User: The target is 7-cyano-7-deazaguanine synthase from Methanopyri: MATTVVLCSGGLDSSVIAKWAVEELGGRVICLFVDYGQRNAPFERRAAERIAEAVGAEFETVGTFWLRRLCPDNPMFAGRLPREAGTEDLSANWLPARNWNLLGVAAALCDHLYLEGEDDEFHIVWGINAEEAERFPDNTKEFADAVAEALKRGLPSRPRLHSPLAELYKPGIVRLGSELGAPMELSVSCYNPIWEDDTPVHCGECEACYHRKRAFERAGIEDPTEYLE

The starting binder is a nanobody: EVQLVESGGGVVQPGGSLRLSCAASGFTISSYTLYWYRQAAGIERELIASIYFFGWIRYVDSVKGRFTISRDNSENTMYLQMNSLRAEDTGLYYCAALNLRAEDVEEAYWGQGTLVTVSS

Here is the predicted structure of the unmutated complex.
Amino acid sequence: MATTVVLCSGGLDSSVIAKWAVEELGGRVICLFVDYGQRNAPFERRAAERIAEAVGAEFETVGTFWLRRLCPDNPMFAGRLPREAGTEDLSANWLPARNWNLLGVAAALCDHLYLEGEDDEFHIVWGINAEEAERFPDNTKEFADAVAEALKRGLPSRPRLHSPLAELYKPGIVRLGSELGAPMELSVSCYNPIWEDDTPVHCGECEACYHRKRAFERAGIEDPTEYLE
Amino acid sequence: EVQLVESGGGVVQPGGSLRLSCAASGFTISSYTLYWYRQAAGIERELIASIYFFGWIRYVDSVKGRFTISRDNSENTMYLQMNSLRAEDTGLYYCAALNLRAEDVEEAYWGQGTLVTVSS
């Protein structure tokens, strides 16, 4: 039997990779939300849980709050909004070793399940994409390939790493999600979301909302997102 | 100029086989996601098979196990091998191509279609 761990942040990409994992890999799928103290963690965690339910996956959470002890003044913990376009300051948008730690947590879960002896095939799925790869070295295909090799050599569970969105921009991600029937309406991009009847509502006026609207427009897909306006 | 041209359609008895081709010009299919659609008379176009640029292949249930999508990048051509044909497979078959890696993905390239008739 196979077990797949999906790193599920509650964002748009998470909804697509969760559905992809269920459709392509099958078996036992666990959506794993890692709470490292991100600004909207409560809303994003709820979204990740709803996404897992919608695709028929299990849902798990884990905290990595020790990062705040190592990086106490990092803007990502202070609840600051991302800088407007043109930022050249990596420290404003960079959480040290974020994807390294996320993959490590997923890998630890795979190894734990391997030692329990019920499964002999393991997979990790994450949502790196081409837009983020242009800005962040831990989102590149080259990094993914190196980590995949390390996972095979360093862990008895030998999980396979899948990066289905690595070469896609947001419009392509939205188009793929639509073709798969991914629950994109349950995901959160907004900096100031609210919940109405277990559905996230986006403010419609923040930078993340503009980017999300443009993604659906450029994909030719009717936007399923609930906006306040 | 970008074109997709389907060929290989025809009349076949139930249980028979056909192989459709979709030849591309004006672009290289290797970086594109490719699709086969079919349209029966009076019905909306139906997606039946996909081959994604990264190699992943999907079929709808009604054709799974009977149809095989493939591509030959050196000939810039996609294929649909159709086996065990049934009367309900009758229709106009279209190929389409979409660059999912583009920043703007709203418009696919479409062929003109090739007719498949399965006479009972």

How does it sit on the target?

Reply: Every structure here, and every gain, loss or tie in binding, is a computational estimate rather than a measurement. Numbering is sequential along each chain, not by an antibody scheme.

The binder's Tyr35 in CDR1 and Tyr52 in CDR2 hydrogen-bond to target Glu179. Also in CDR2, Trp56 and Arg58 cover a helical patch formed by target Trp20, Glu23, Glu24 and Leu180. CDR3 runs from the target loop at Glu167 across the helix bearing Arg175 to Arg218.

User: Is binding impaired by Glu106Leu in CDR3?

Reply: No, it's predicted to be enhanced, and this design becomes the running best. The glutamate offers only a backbone hydrogen bond to target Arg218. Leucine keeps that bond and adds packing against target Pro171, Arg175 and Ala219, so extra nonpolar contact may explain the gain.

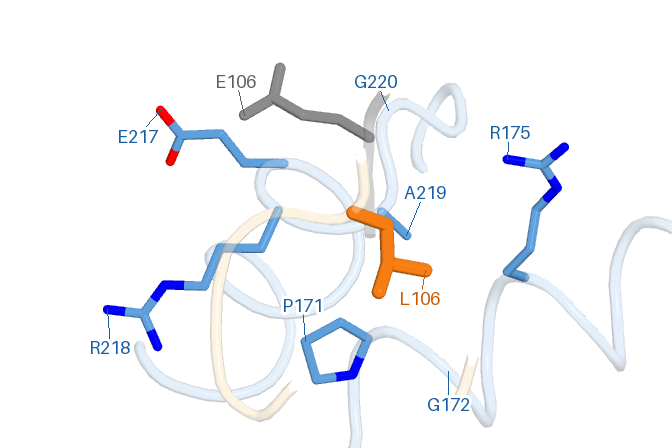
Glu106Leu near target Pro171, Arg175, Arg218 and Ala219, with the old side chain gray, the new one orange and target residues blue. Each close-up shows one of several predicted models, with close polar atoms joined by dashes; the text counts only contacts that most of the models share.

User: Is the Trp56Phe/Arg58Tyr variant a weaker or stronger partner for the target?

Reply: Stronger, the predictions suggest, and both replacements carry forward. Phe56 gives up tryptophan's hydrogen bond to target Glu24 but lies against Trp20, Glu23, Glu24 and Leu180. Tyr58 rests on target Glu23 and Leu180, without arginine's salt bridge to Glu23 or its bond to the Glu179 backbone.

Elsewhere, binder Lys64 now pairs with Glu23, while binder Leu47 and Leu100 reach target Glu179 and Leu168, respectively. The two rings seem to suit this partly hydrophobic patch, though neither can be credited alone.

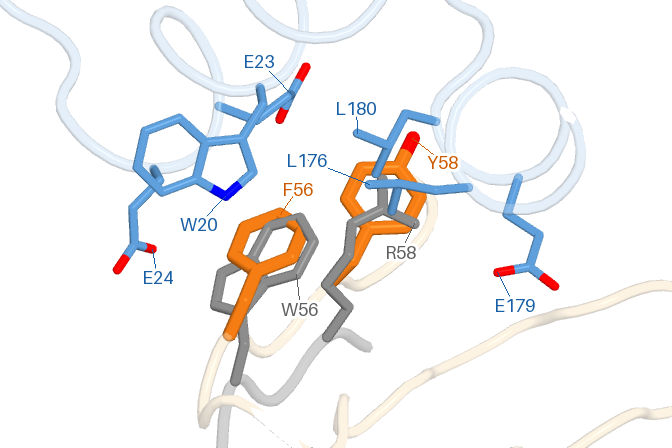
Trp56Phe/Arg58Tyr beside target Trp20, Glu23, Glu24 and Leu180.

User: True or false: Arg101Tyr/Val105Leu makes the nanobody a weaker binder.

Reply: True, it's predicted to be far weaker. In the running best, Arg101 forms a salt bridge with target Glu167, and Val105 nestles among target Pro171, Gly172, Arg175 and Ala219. The variant can't be placed reliably, so its contacts are unknown. Lost charge, crowding by the larger leucine, or both could be responsible.

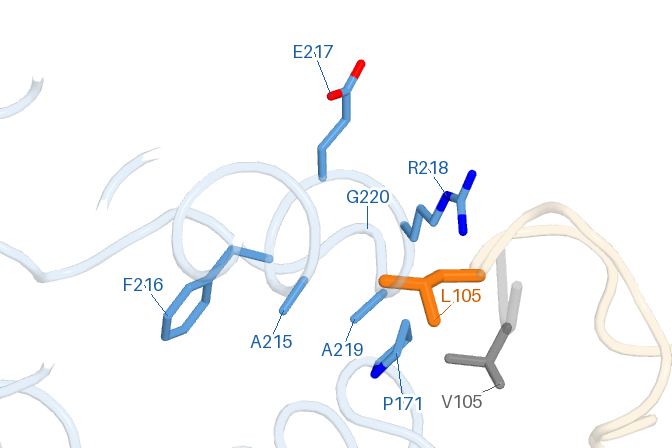
Val105Leu laid onto the earlier design's pose, near target Pro171, Arg218 and Ala219.

User: Claim: the Leu100Lys/Glu103Ser variant and the running best bind about equally. True or false?

Reply: False; the variant is expected to bind far worse. Leu100 sits against target Leu168, Gly172 and Arg175, while Glu103 leans on target Tyr169, close to the like-charged Glu134. Serine might ease that repulsion, but lysine brings a charge to a largely nonpolar contact. With no dependable structure and two CDR3 changes at once, the cause stays open.

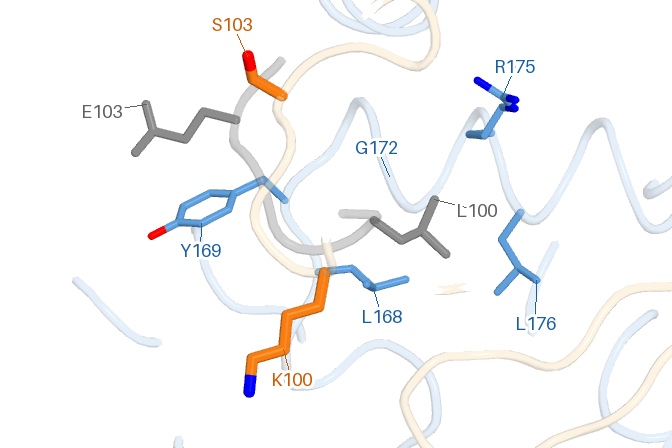
Leu100Lys/Glu103Ser laid onto the earlier design's pose, near target Leu168, Tyr169, Gly172 and Arg175.

User: Which direction does the affinity move with Leu100Glu alone?

Reply: Sharply downward, by prediction. Glutamate could in principle pair with target Arg175, yet no convincing arrangement emerges. Burying a carboxylate beside target Leu168 and Gly172 probably costs more than such a pairing would return.

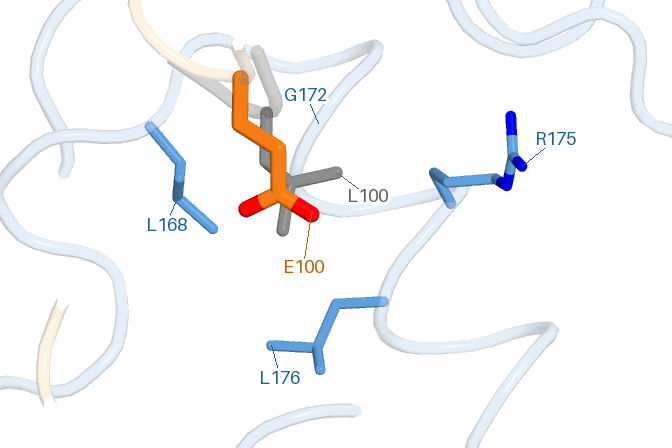
Leu100Glu laid onto the earlier design's pose, beside target Leu168, Gly172 and Arg175.

User: True or false: relative to the running best, Leu100Thr would favor binding.

Reply: False; it would heavily disfavor modelled binding, and the binder's placement becomes uncertain. Threonine is uncharged, so charge can't be the whole problem at this position. Short, polar and branched near the backbone, it likely can't fill the space leucine occupies.

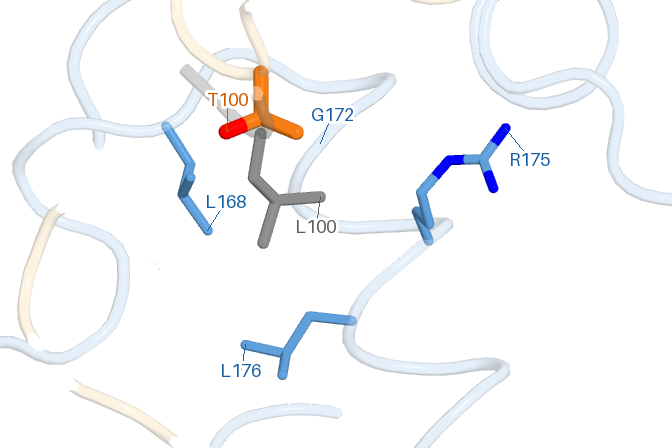
Leu100Thr with target Leu168, Gly172, Arg175 and Leu176.

User: Is binding impaired by Leu100Arg?

Reply: Yes, severely, according to the prediction, which again yields no trustworthy pose. Arginine has ample length, but it would bring a bulky positive group near target Arg175. Reach alone apparently doesn't substitute for leucine's shape and hydrophobicity.

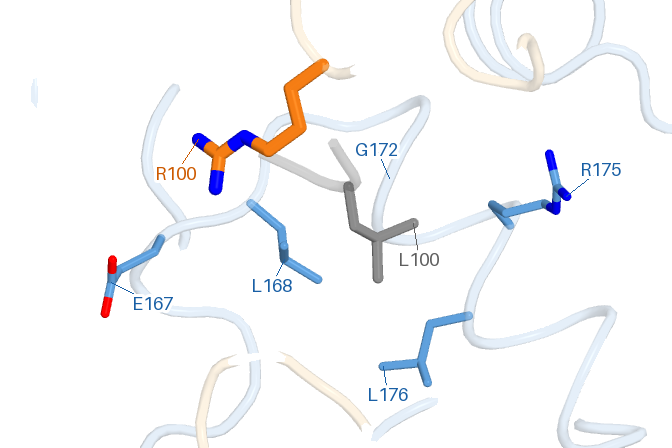
Leu100Arg laid onto the earlier design's pose, near target Glu167, Leu168 and Arg175.

User: Is the Leu106Arg variant a weaker or stronger partner?

Reply: Stronger, as modelled, and it becomes the running best. Just before this replacement, Leu106 packs only against target Arg218. Arginine touches both Arg218 and Gly220 and makes a backbone-to-backbone hydrogen bond with Arg218. Those contacts may outweigh the closeness of two positive charges, although the backbone bond doesn't itself require arginine.

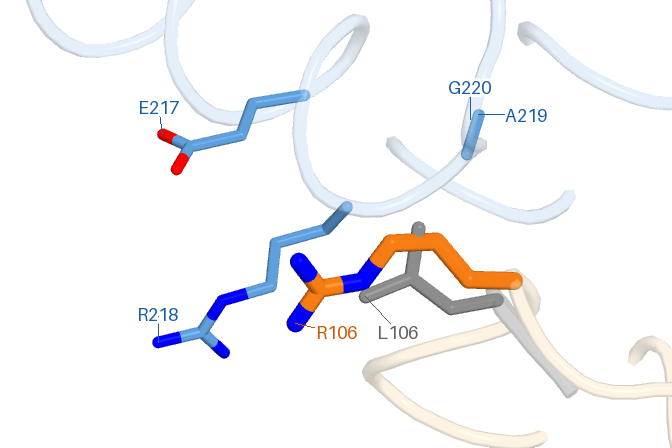
Leu106Arg beside target Glu217, Arg218, Ala219 and Gly220.

User: True or false: Arg101Gly makes the nanobody a weaker binder.

Reply: True, its computed binding is much weaker. The salt bridge and packing with target Glu167 disappear, leaving glycine just grazing that loop. Binder Phe56 also loses touch with target Glu23. The missing side chain is the likely cause, and glycine may additionally loosen CDR3.

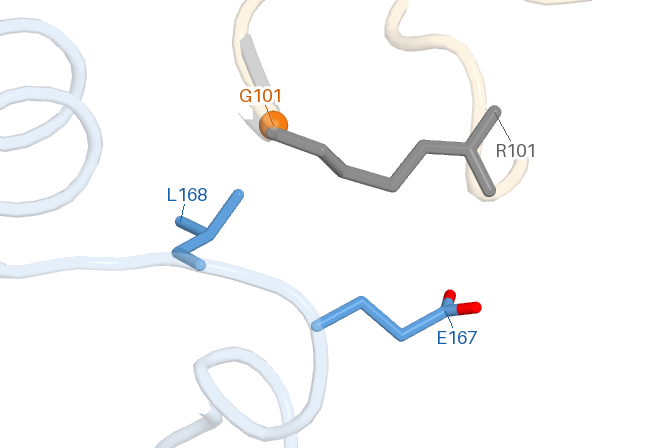
Arg101Gly next to target Glu167 and Leu168.

User: Claim: the Phe56Ile variant and the running best bind about equally. True or false?

Reply: False; the variant is predicted to bind far worse. Phenylalanine spans target Trp20, Glu23, Glu24 and Leu180, whereas isoleucine reaches only Glu24. Binder Tyr58 also comes away from Glu23 and Leu180, and a new contact between binder Phe54 and target Leu176 doesn't compensate. A broad, flat ring seems to keep this part of CDR2 seated.

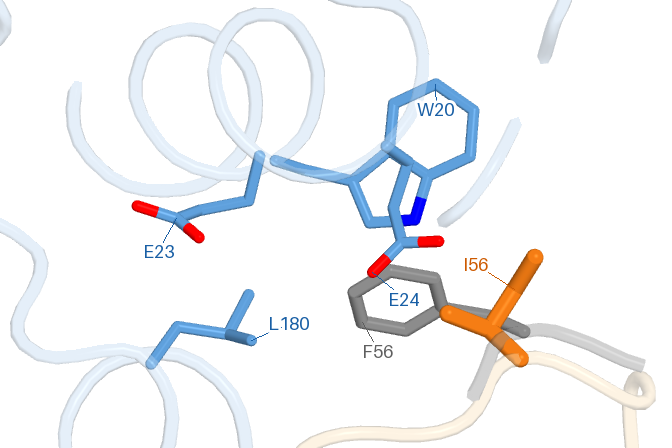
Phe56Ile among target Trp20, Glu23, Glu24 and Leu180.

User: Which direction does the affinity move with Phe56Asn/Ala102Met?

Reply: Steeply downward in the prediction, with no reliable structure to inspect. Small, polar asparagine would struggle to reproduce the ring's packing. Ala102 in CDR3 only brushes target Tyr169, but methionine needs more room, so either replacement could contribute.

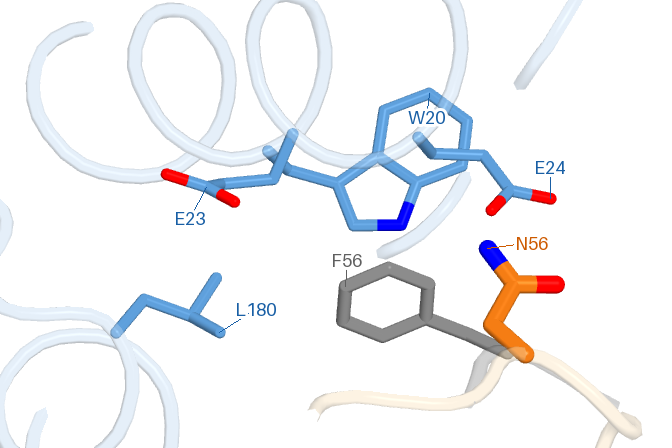
Phe56Asn laid onto the earlier design's pose, near target Trp20, Glu23, Glu24 and Leu180.

User: True or false: relative to the running best, Arg101Lys would favor binding.

Reply: False; predicted binding is about the same, so Arg101 stays. Lysine still lies against target Glu167, though without the salt bridge. Taken with the glycine design, this suggests that a long, positive side chain matters more than that exact bond.

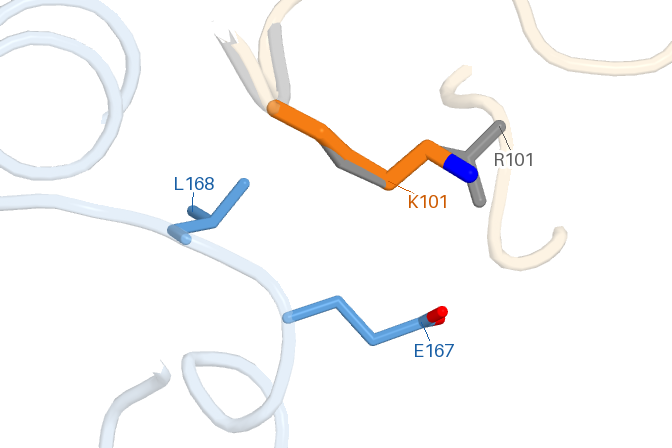
Arg101Lys next to target Glu167 and Leu168.

User: Is binding impaired by Leu100Ser?

Reply: Yes, it's expected to be greatly impaired. Ser100 hydrogen-bonds to the backbone of target Glu167 and Tyr169, but leucine's packing is gone. Other contacts shift too: binder Tyr35 leaves target Glu179 for Arg175, binder Ser50 and Tyr52 add contacts with Glu179, and binder Phe56 loses target Trp20. New polar bonds apparently can't replace the hydrophobic fit.

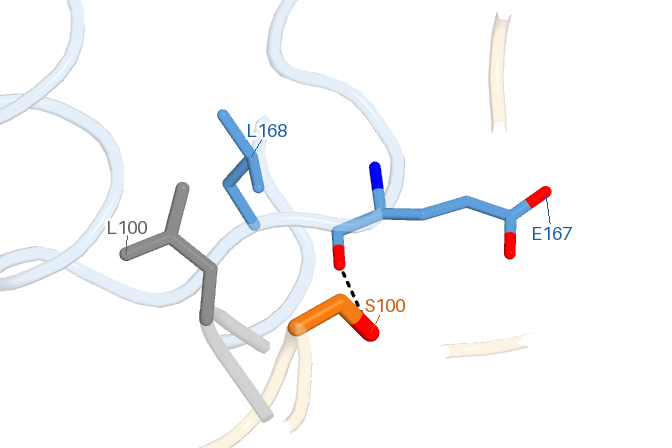
Leu100Ser near target Glu167 and Leu168, with the old binder laid onto the new pose.

User: Is the Tyr35Trp variant a weaker or stronger partner?

Reply: Weaker, it appears from the modelling. Tryptophan still hydrogen-bonds to target Glu179 but no longer packs against it. Binder Phe56 and Tyr58 lose target Glu23, and binder Leu98 loses target Arg175, despite new contacts elsewhere with target Glu179 and Leu176. The larger ring may nudge the interface out of register.

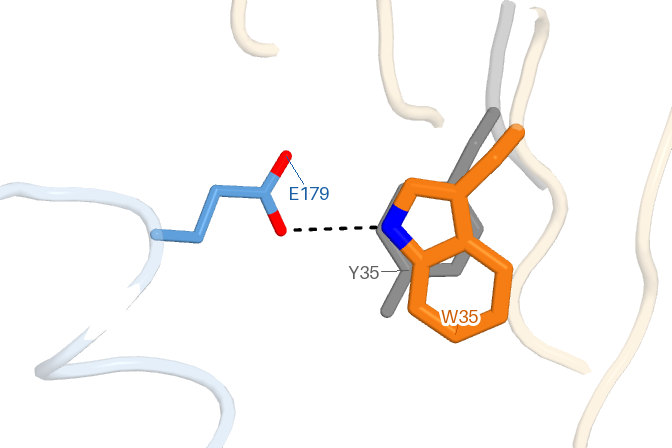
Tyr35Trp beside target Glu179.

User: Which design is best overall?

Reply: The one carrying Trp56Phe/Arg58Tyr/Glu106Arg, which has a confidently modelled interface and is predicted to bind far better than the start: EVQLVESGGGVVQPGGSLRLSCAASGFTISSYTLYWYRQAAGIERELIASIYFFGFIYYVDSVKGRFTISRDNSENTMYLQMNSLRAEDTGLYYCAALNLRAEDVREAYWGQGTLVTVSS

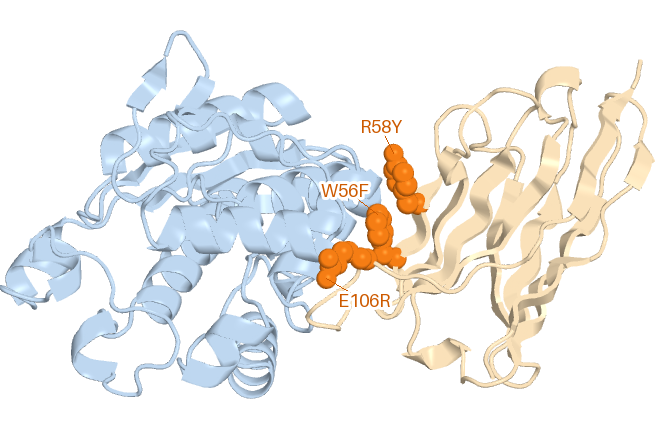
The whole final complex, with the target pale blue, the binder pale orange and the side chains that differ from the start as orange spheres.

User: What does this target want from a binder?

Reply: In CDR3, the predictions favor leucine at 100 against target Leu168, Gly172 and Arg175, and arginine or lysine at 101 beside target Glu167. Position 106 does best with arginine, whose long side chain lies along target Arg218 and Gly220. Binder Val105 supplies packing and backbone bonds, though it is never varied alone.

They also favor phenylalanine at 56 together with tyrosine at 58, covering the target patch around Trp20, Glu23 and Leu180, and tyrosine rather than bulkier tryptophan at 35, facing target Glu179.

They disfavor charged or small polar residues at 100, glycine at 101 and loss of the ring at 56. Although this target surface is rich in charges, its predicted preference is for close packing, which added hydrogen bonds don't readily replace.